The target is a reverse transcriptase RNase H-like domain-containing protein from Durocryptodira, possibly just one domain of it. The site combines an exposed strand edge, aromatic side chains along the sheet, and a largely hydrophobic patch on the neighboring helices.

Target sequence: MSLRPPNYSKPFHLFVHERGGIASGVLTQLSGPHHFPLAFYSQQIDPVAQETPSCTRTLAAAALLITKAKSLTLGHFTTVWTSHALVNFCGNK

The starting design, a 74-residue minibinder: PPSPGDVAIAFRDPDRQTEFARLLIALAGSDIARDALRRLQAAGRRGEEAAARASEELFDELLREVRRRRRARQ

The predicted pose of the binder on its target:
Amino acid sequence: MSLRPPNYSKPFHLFVHERGGIASGVLTQLSGPHHFPLAFYSQQIDPVAQETPSCTRTLAAAALLITKAKSLTLGHFTTVWTSHALVNFCGNK
Amino acid sequence: PPSPGDVAIAFRDPDRQTEFARLLIALAGSDIARDALRRLQAAGRRGEEAAARASEELFDELLREVRRRRRARQ
């Protein structure tokens, strides 16, 4: 369960999820085929955003955690991953 | 680890990443937003570099559309 220090020669991955108004995420880097955690994030999204559809909540969570992760990534290349359900969430009128 | 079909958003500039999310929020519920996410989903299956190329292309497209909609509201 130990967190690894960042390796700034490797790209970062940020996995983002939202449920019940809580943004949660994990920042990782690959070692071989395995993602190793660098940091875990948990943050309530803006109370106003919590009353919005899942599309907006998920994207708000992503924006929030992208910002929080900058302290470790220091501007290095980061891929943000969100659930495939986002396509359906954001396509409904 | 990523699942098949997960959406990947990748930028070399982290400020563009947060702005991209905000552009998608501004276009939520539109065909443009749905189609953009489908392209990112497809690119994510190909890897980080494909996701980055798709993200950069979509950033310009979405920004133009948001600007167009804001002018139309005036």

All structures here are models, and their binding effects are predicted rather than measured. Each design adds mutations to the incumbent, the best binder so far. Mutated residues are always the binder's, and the residues they touch are the target's.

What does A10Q/Q17L/G29M/E48V do? Ala10 rests on target Phe77 and Thr79, Gln17 touches Ile66 and hydrogen-bonds to the Thr78 backbone, Gly29 makes a backbone bond with Cys90, and Glu48 hydrogen-bonds to His13.

Result: Computed binding goes down sharply. Gln10 bonds to Thr79, Leu17 reaches Val80, and Met29 meets Pro53 and Cys55, but the bonds from positions 17 and 48 disappear. Those losses or crowding at position 10 could be responsible.

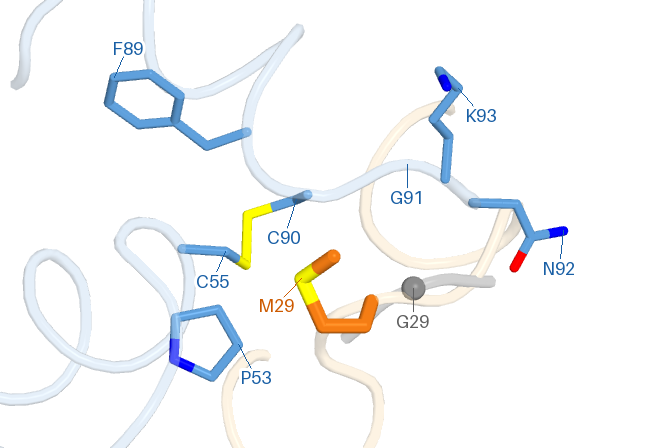
G29M near target Pro53, Cys55 and Cys90, with the old side chain gray, the new one orange and target residues blue. These views use one predicted model apiece and draw its polar contacts as dashes; a bond that most other predictions lack is treated as absent in the text.

How does P2N/A10T fare? Pro2 lies against target Phe15, His35 and Trp81, and Ala10 against Phe77 and Thr79.

Result: Computed binding goes down steeply. Thr10 adds a hydrogen bond to Thr79, but Asn2 keeps only Trp81. A polar amide probably suits these aromatic rings less well than proline, and branched threonine may also fit poorly.

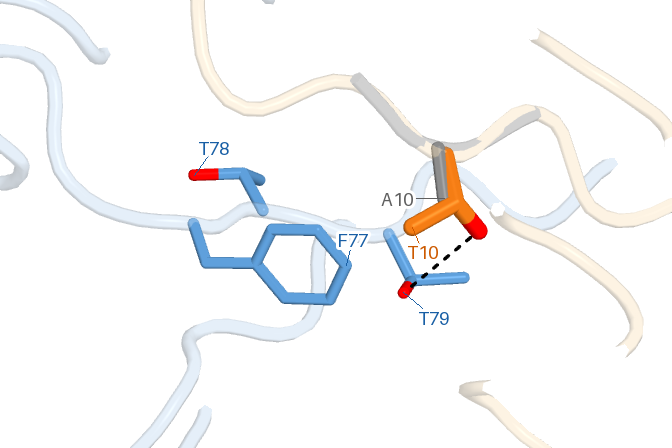
A10T beside target Phe77, Thr78 and Thr79.

What about P14L/R34K? Pro14 touches target Lys70 and Gly75, and Arg34 touches Gly91.

Result: Computed binding goes down. Leu14 trades Gly75 for Ile66, while Lys34 adds Val87. The contacts offer no clear cause, though proline may help shape the start of the binder's first helix.

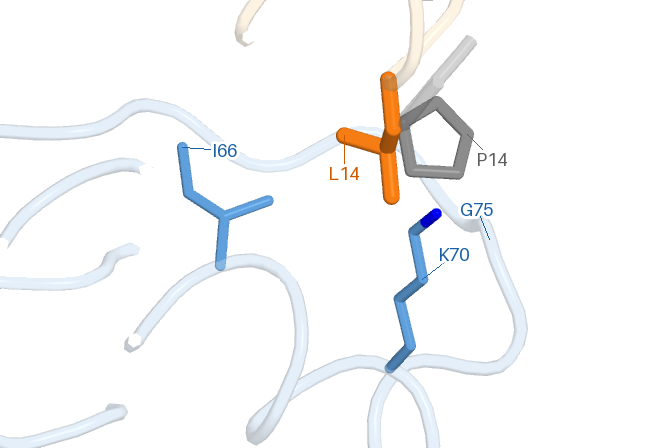
P14L among target Ile66, Lys70 and Gly75.

What comes of D6M/R12Y? Asp6 touches target Trp81 and Thr82 and hydrogen-bonds to the His84 backbone, while Arg12 leans on Phe77.

Result: Computed binding holds about level, so the incumbent stays. Met6 gives up the hydrogen bond but reaches Phe15, and Tyr12 still covers Phe77. Added hydrophobic contact may offset the lost bond.

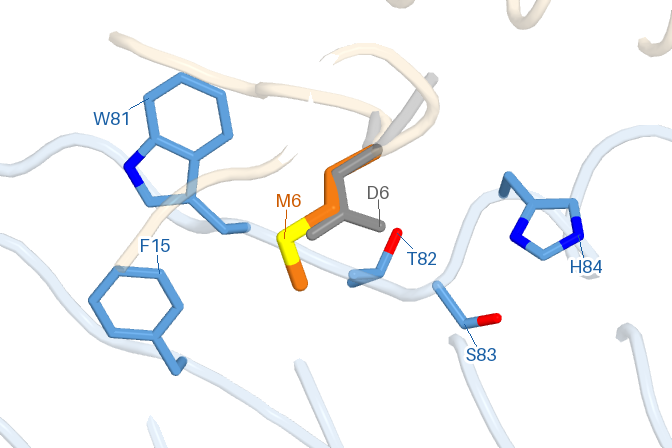
D6M near target Phe15, Trp81, Thr82 and His84.

And D6A/E48L? Asp6 bonds to the backbone of target His84, and Glu48 to His13.

Result: There is a large drop in computed binding. Ala6 retains only Trp81, and Leu48 touches His13, Thr79 and Trp81 without hydrogen bonding. Binder Pro2 also leaves Phe15, and Ala52 leaves Phe77. Alanine may be too small to compensate as methionine might, and leucine's bulk may displace its neighbors.

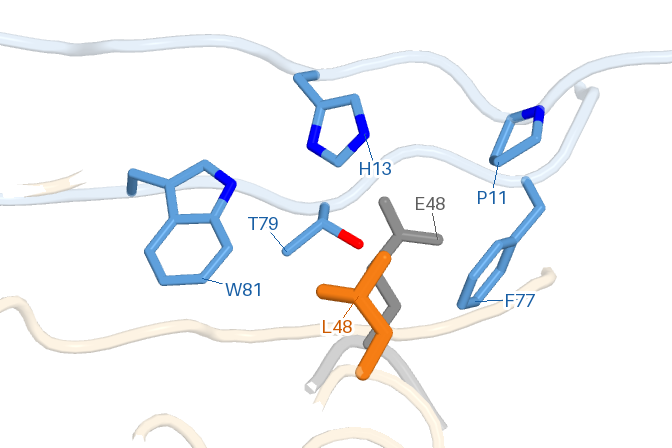
E48L facing target His13, Thr79 and Trp81.

What happens with A10L/R12Q? Both original residues contact target Phe77, and Ala10 also touches Thr79.

Result: Computed binding goes far down. The partners are unchanged, so contacts alone do not explain it. Every enlargement of Ala10 has accompanied a large loss, suggesting tight space, although Gln12 may contribute.

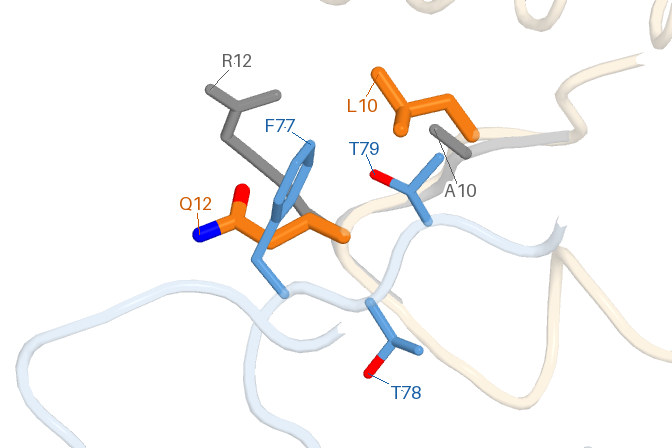
A10L and R12Q beside target Phe77, Thr78 and Thr79.

How does F11K/S30M turn out? Phe11 grazes target Phe77 and Thr78, and Ser30 grazes Cys90 and Gly91.

Result: Computed binding goes down heavily, and the binder cannot be placed reliably. One possibility is that Phe11 supports the binder's own core, where charged lysine would be unwelcome.

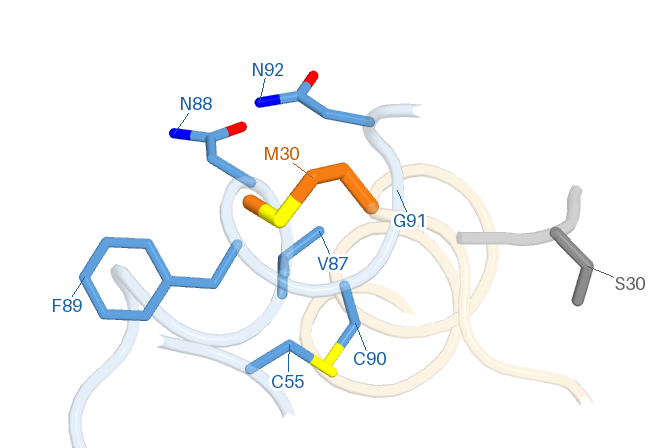
S30M, overlaid on the earlier design's pose, near target Cys55, Cys90 and Gly91.

What is the effect of P1E/R38Y? Pro1 only brushes target Phe15 and His35, while Arg38 rests on Val87.

Result: Down goes computed binding, by a wide margin. Glu1 and Tyr38 keep the same partners, leaving the loss unexplained.

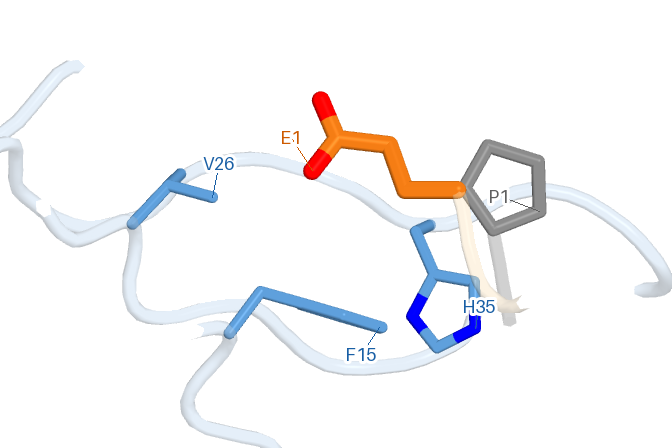
P1E near target Phe15, Val26 and His35.

Where does A28E/A52R lead? Ala28 skims target Cys55, Thr56 and Cys90, and Ala52 contacts Phe77.

Result: Computed binding is essentially unchanged, and neither mutation is kept. Glu28 touches Pro53 and Cys55 and hydrogen-bonds to Thr56, while Arg52 stays on Phe77. However, binder Arg12 loses Phe77 and Pro14 loses Lys70, so gains and losses may cancel.

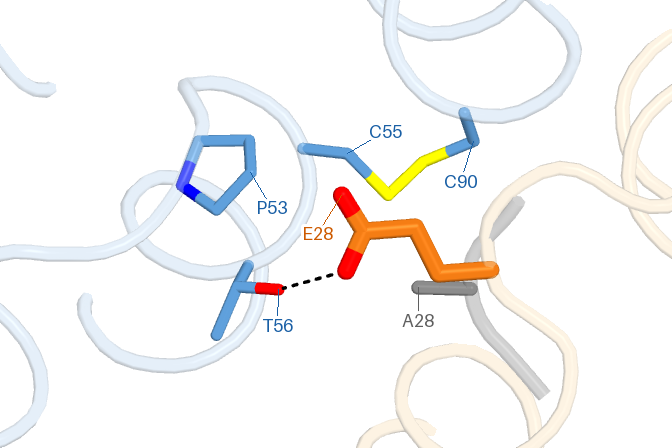
A28E beside target Pro53, Cys55 and Thr56.

What does P4S/A8R/D15E/R38W bring? Pro4 lightly touches target His84, Ala8 sits against Trp81, Asp15 forms a salt bridge with Lys70, and Arg38 contacts Val87.

Result: Computed binding goes down drastically, with no dependable model of the complex. Long, charged Arg8 might disrupt the close fit against Trp81, but any of these mutations could contribute.

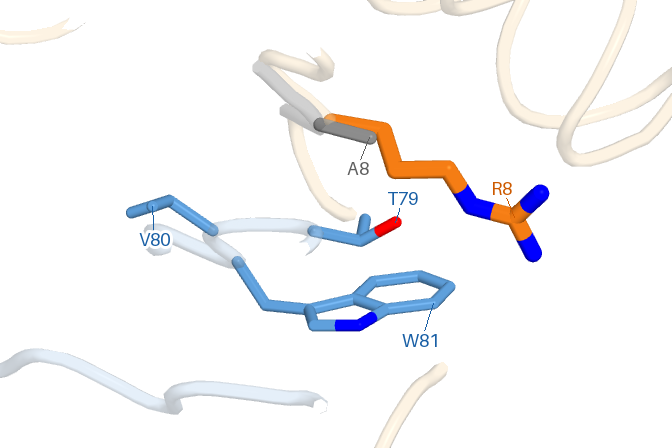
A8R by target Thr79, Val80 and Trp81.

How about F11M/A21V? Phe11 makes glancing contact with target Phe77 and Thr78, as Ala21 does with Leu59 and Ala63.

Result: Computed binding goes up, and this design becomes the incumbent. Met11 makes a backbone hydrogen bond with Thr78, and Val21 settles against Leu59 and Ala63, although binder Gly29 loses its bond with Cys90. Valine probably fills a hydrophobic gap, while flexible methionine may let the strands pair more comfortably.

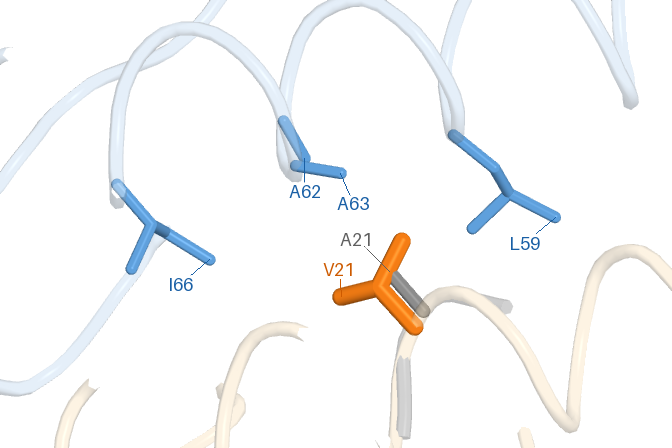
A21V facing target Leu59, Ala63 and Ile66.

What follows from V7D/D15E? Val7 pairs its backbone with target Thr82, and Asp15 forms the salt bridge with Lys70.

Result: A steep fall in computed binding follows. Both interactions survive, and Asp7 touches Leu86 and bonds to its backbone. But binder Asp6 loses its His84 bond, and Thr18 leaves Ala63 and Ile66. Placing a charge beside leucine may be costly, and longer Glu15 may shift the helix.

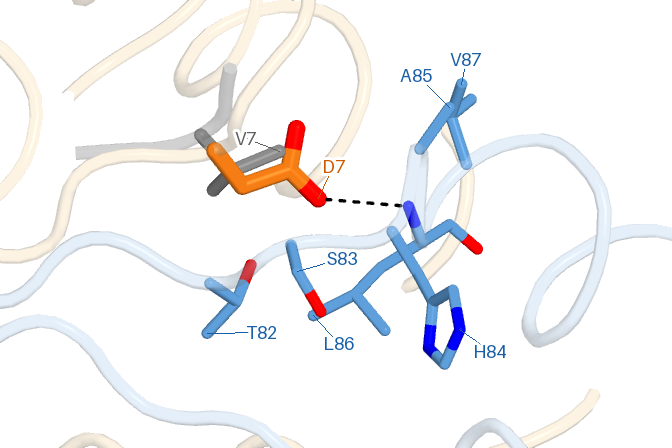
V7D near target Thr82, His84 and Leu86.

How does T18V/E48D compare? Thr18 lies against target Ala63 and Ile66, and Glu48 hydrogen-bonds to His13.

Result: Computed binding goes up, and both mutations carry forward. Val18 keeps the same partners, replacing a hydroxyl with a methyl that likely suits them better. Shorter Asp48 bonds to both His13 and Thr79 and touches Phe77. Either change could supply the gain.

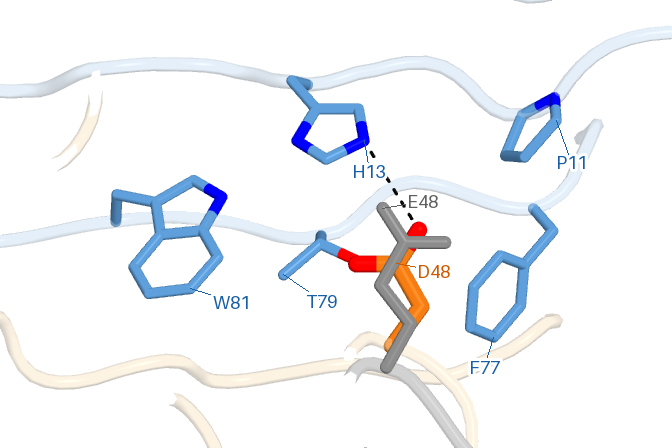
E48D among target His13, Phe77 and Thr79.

What does A33Q/D48P/A52G/L63R do? Ala33 and Leu63 have no steady target partner, Asp48 bonds to His13 and Thr79, and both Asp48 and Ala52 touch Phe77.

Result: Computed binding goes up, making this the new incumbent. Gln33 reaches Cys90, and Arg63 stays clear of the target. Pro48 and Gly52 only brush the sheet, and binder Leu37 leaves Leu86 and Val87. With so much contact lost, the gain is hard to explain; smaller residues may ease crowding near Phe77. The hydrogen bonds from position 48 appear dispensable here.

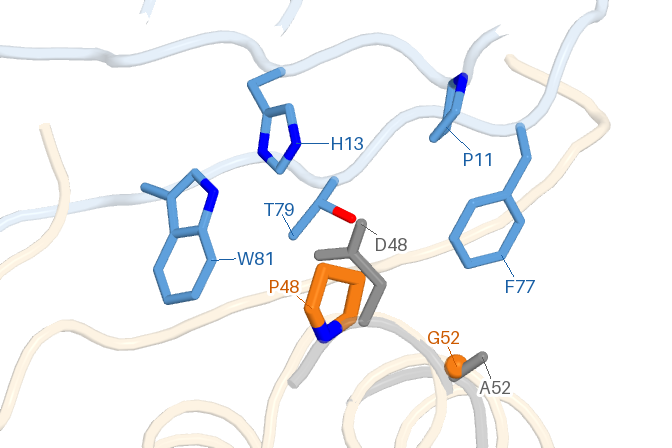
D48P and A52G near target His13, Phe77 and Thr79.

What of D6E/D15E/I25V/R38K? Asp6 bonds to the target's His84 backbone, Asp15 pairs with Lys70, Ile25 touches Leu59, and Arg38 touches Val87.

Result: Computed binding goes down. Val25 and Lys38 keep their partners, but Glu6 loses the hydrogen bond and Glu15 the salt bridge. The acids keep their charge, so their extra length may be the problem.

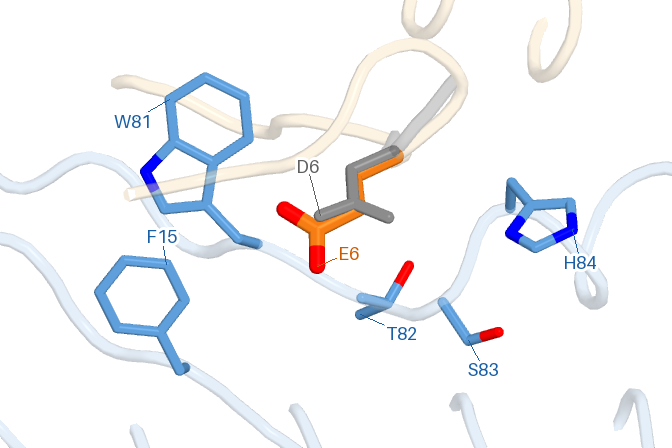
D6E beside target Trp81, Thr82 and His84.

How does A8S/M11F perform? Ala8 rests on target Trp81, and Met11 pairs its backbone with Thr78.

Result: Computed binding goes down markedly, although both contacts persist and binder Gln17 gains Val80. Since Phe11 makes the same backbone bond, that bond does not require methionine. Serine's hydroxyl may suit the tryptophan ring poorly, or phenylalanine may crowd binder Val21.

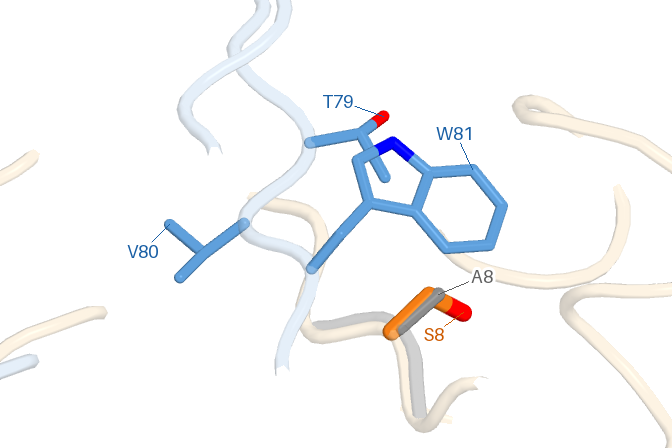
A8S by target Thr79, Val80 and Trp81.

What happens with V7P/D15S? Val7 pairs with target Thr82 and touches Leu86, while Asp15 holds the salt bridge to Lys70.

Result: The pair sends computed binding down. Pro7 still bonds to Thr82 but loses Leu86, and Ser15 has no steady partner. Losing the hydrophobic contact, the charge pair, or both probably explains it.

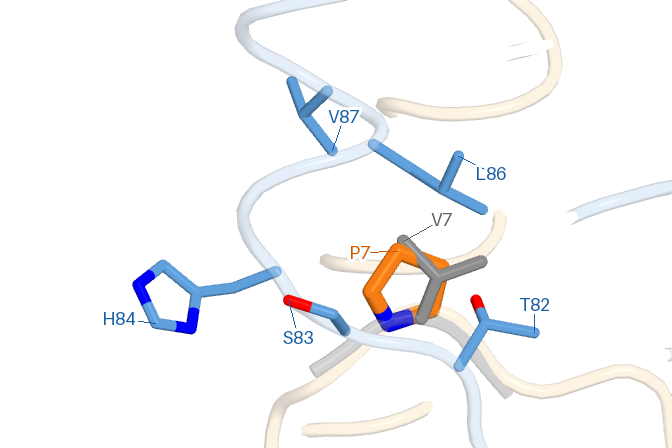
V7P near target Thr82, His84 and Leu86.

And R12Q/P48Q? Arg12 leans on target Phe77, while Pro48 skims His13, Phe77 and Thr79.

Result: Computed binding goes down despite added contacts. Gln12 keeps Phe77, touches His76 and bonds to the Gly75 backbone. Gln48 touches Pro11 and Phe77 and bonds to Thr79. These bonds may not repay the cost of shielding polar groups from water.

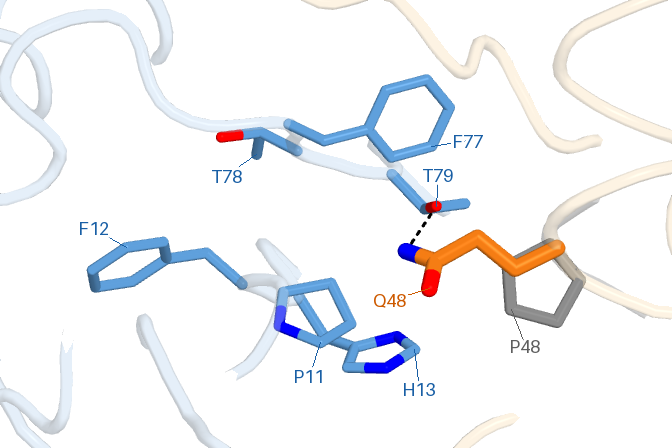
P48Q among target Pro11, Phe77 and Thr79.

The best design overall carries F11M/T18V/A21V/A33Q/E48P/A52G/L63R. Its computed binding is far above that of the start, and its interface is modelled with confidence.

Final sequence: PPSPGDVAIAMRDPDRQVEFVRLLIALAGSDIQRDALRRLQAAGRRGPEAAGRASEELFDELRREVRRRRRARQ

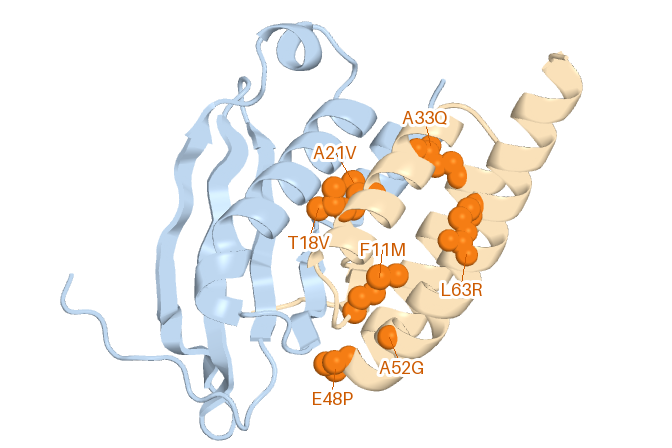
The whole final complex, with the target pale blue, the binder pale orange and side chains that differ from the start as orange spheres.

What does this target want from a binder? Mutations came in groups, so single-position preferences are inferences. The predictions favor a strand whose positions 7, 9 and 11 pair with the backbone of target Thr82, Val80 and Thr78. Its side chains are best kept nonpolar: valine at 7 against Leu86, methionine at 11, and small alanines at 8 and 10 against Trp81, Phe77 and Thr79. Binder Pro2 covers the aromatic patch around target Phe15.

On the target's helices, the predictions favor valines at binder positions 18 and 21, with Leu24 and Ile25 completing the cover of target Leu59, Ala63 and Ile66. Binder Gln33, Leu37 and Arg38 meet target Cys90 and Val87. Short acids at 6 and 15 reach the target's His84 backbone and Lys70, Gln17 bonds to its Thr78 backbone, and compact residues suit 48 and 52.

The predictions argue against enlarging positions 8 and 10, putting charge at 7 or 11, lengthening or removing the acid at 15, and assuming that extra hydrogen bonds will improve the fit.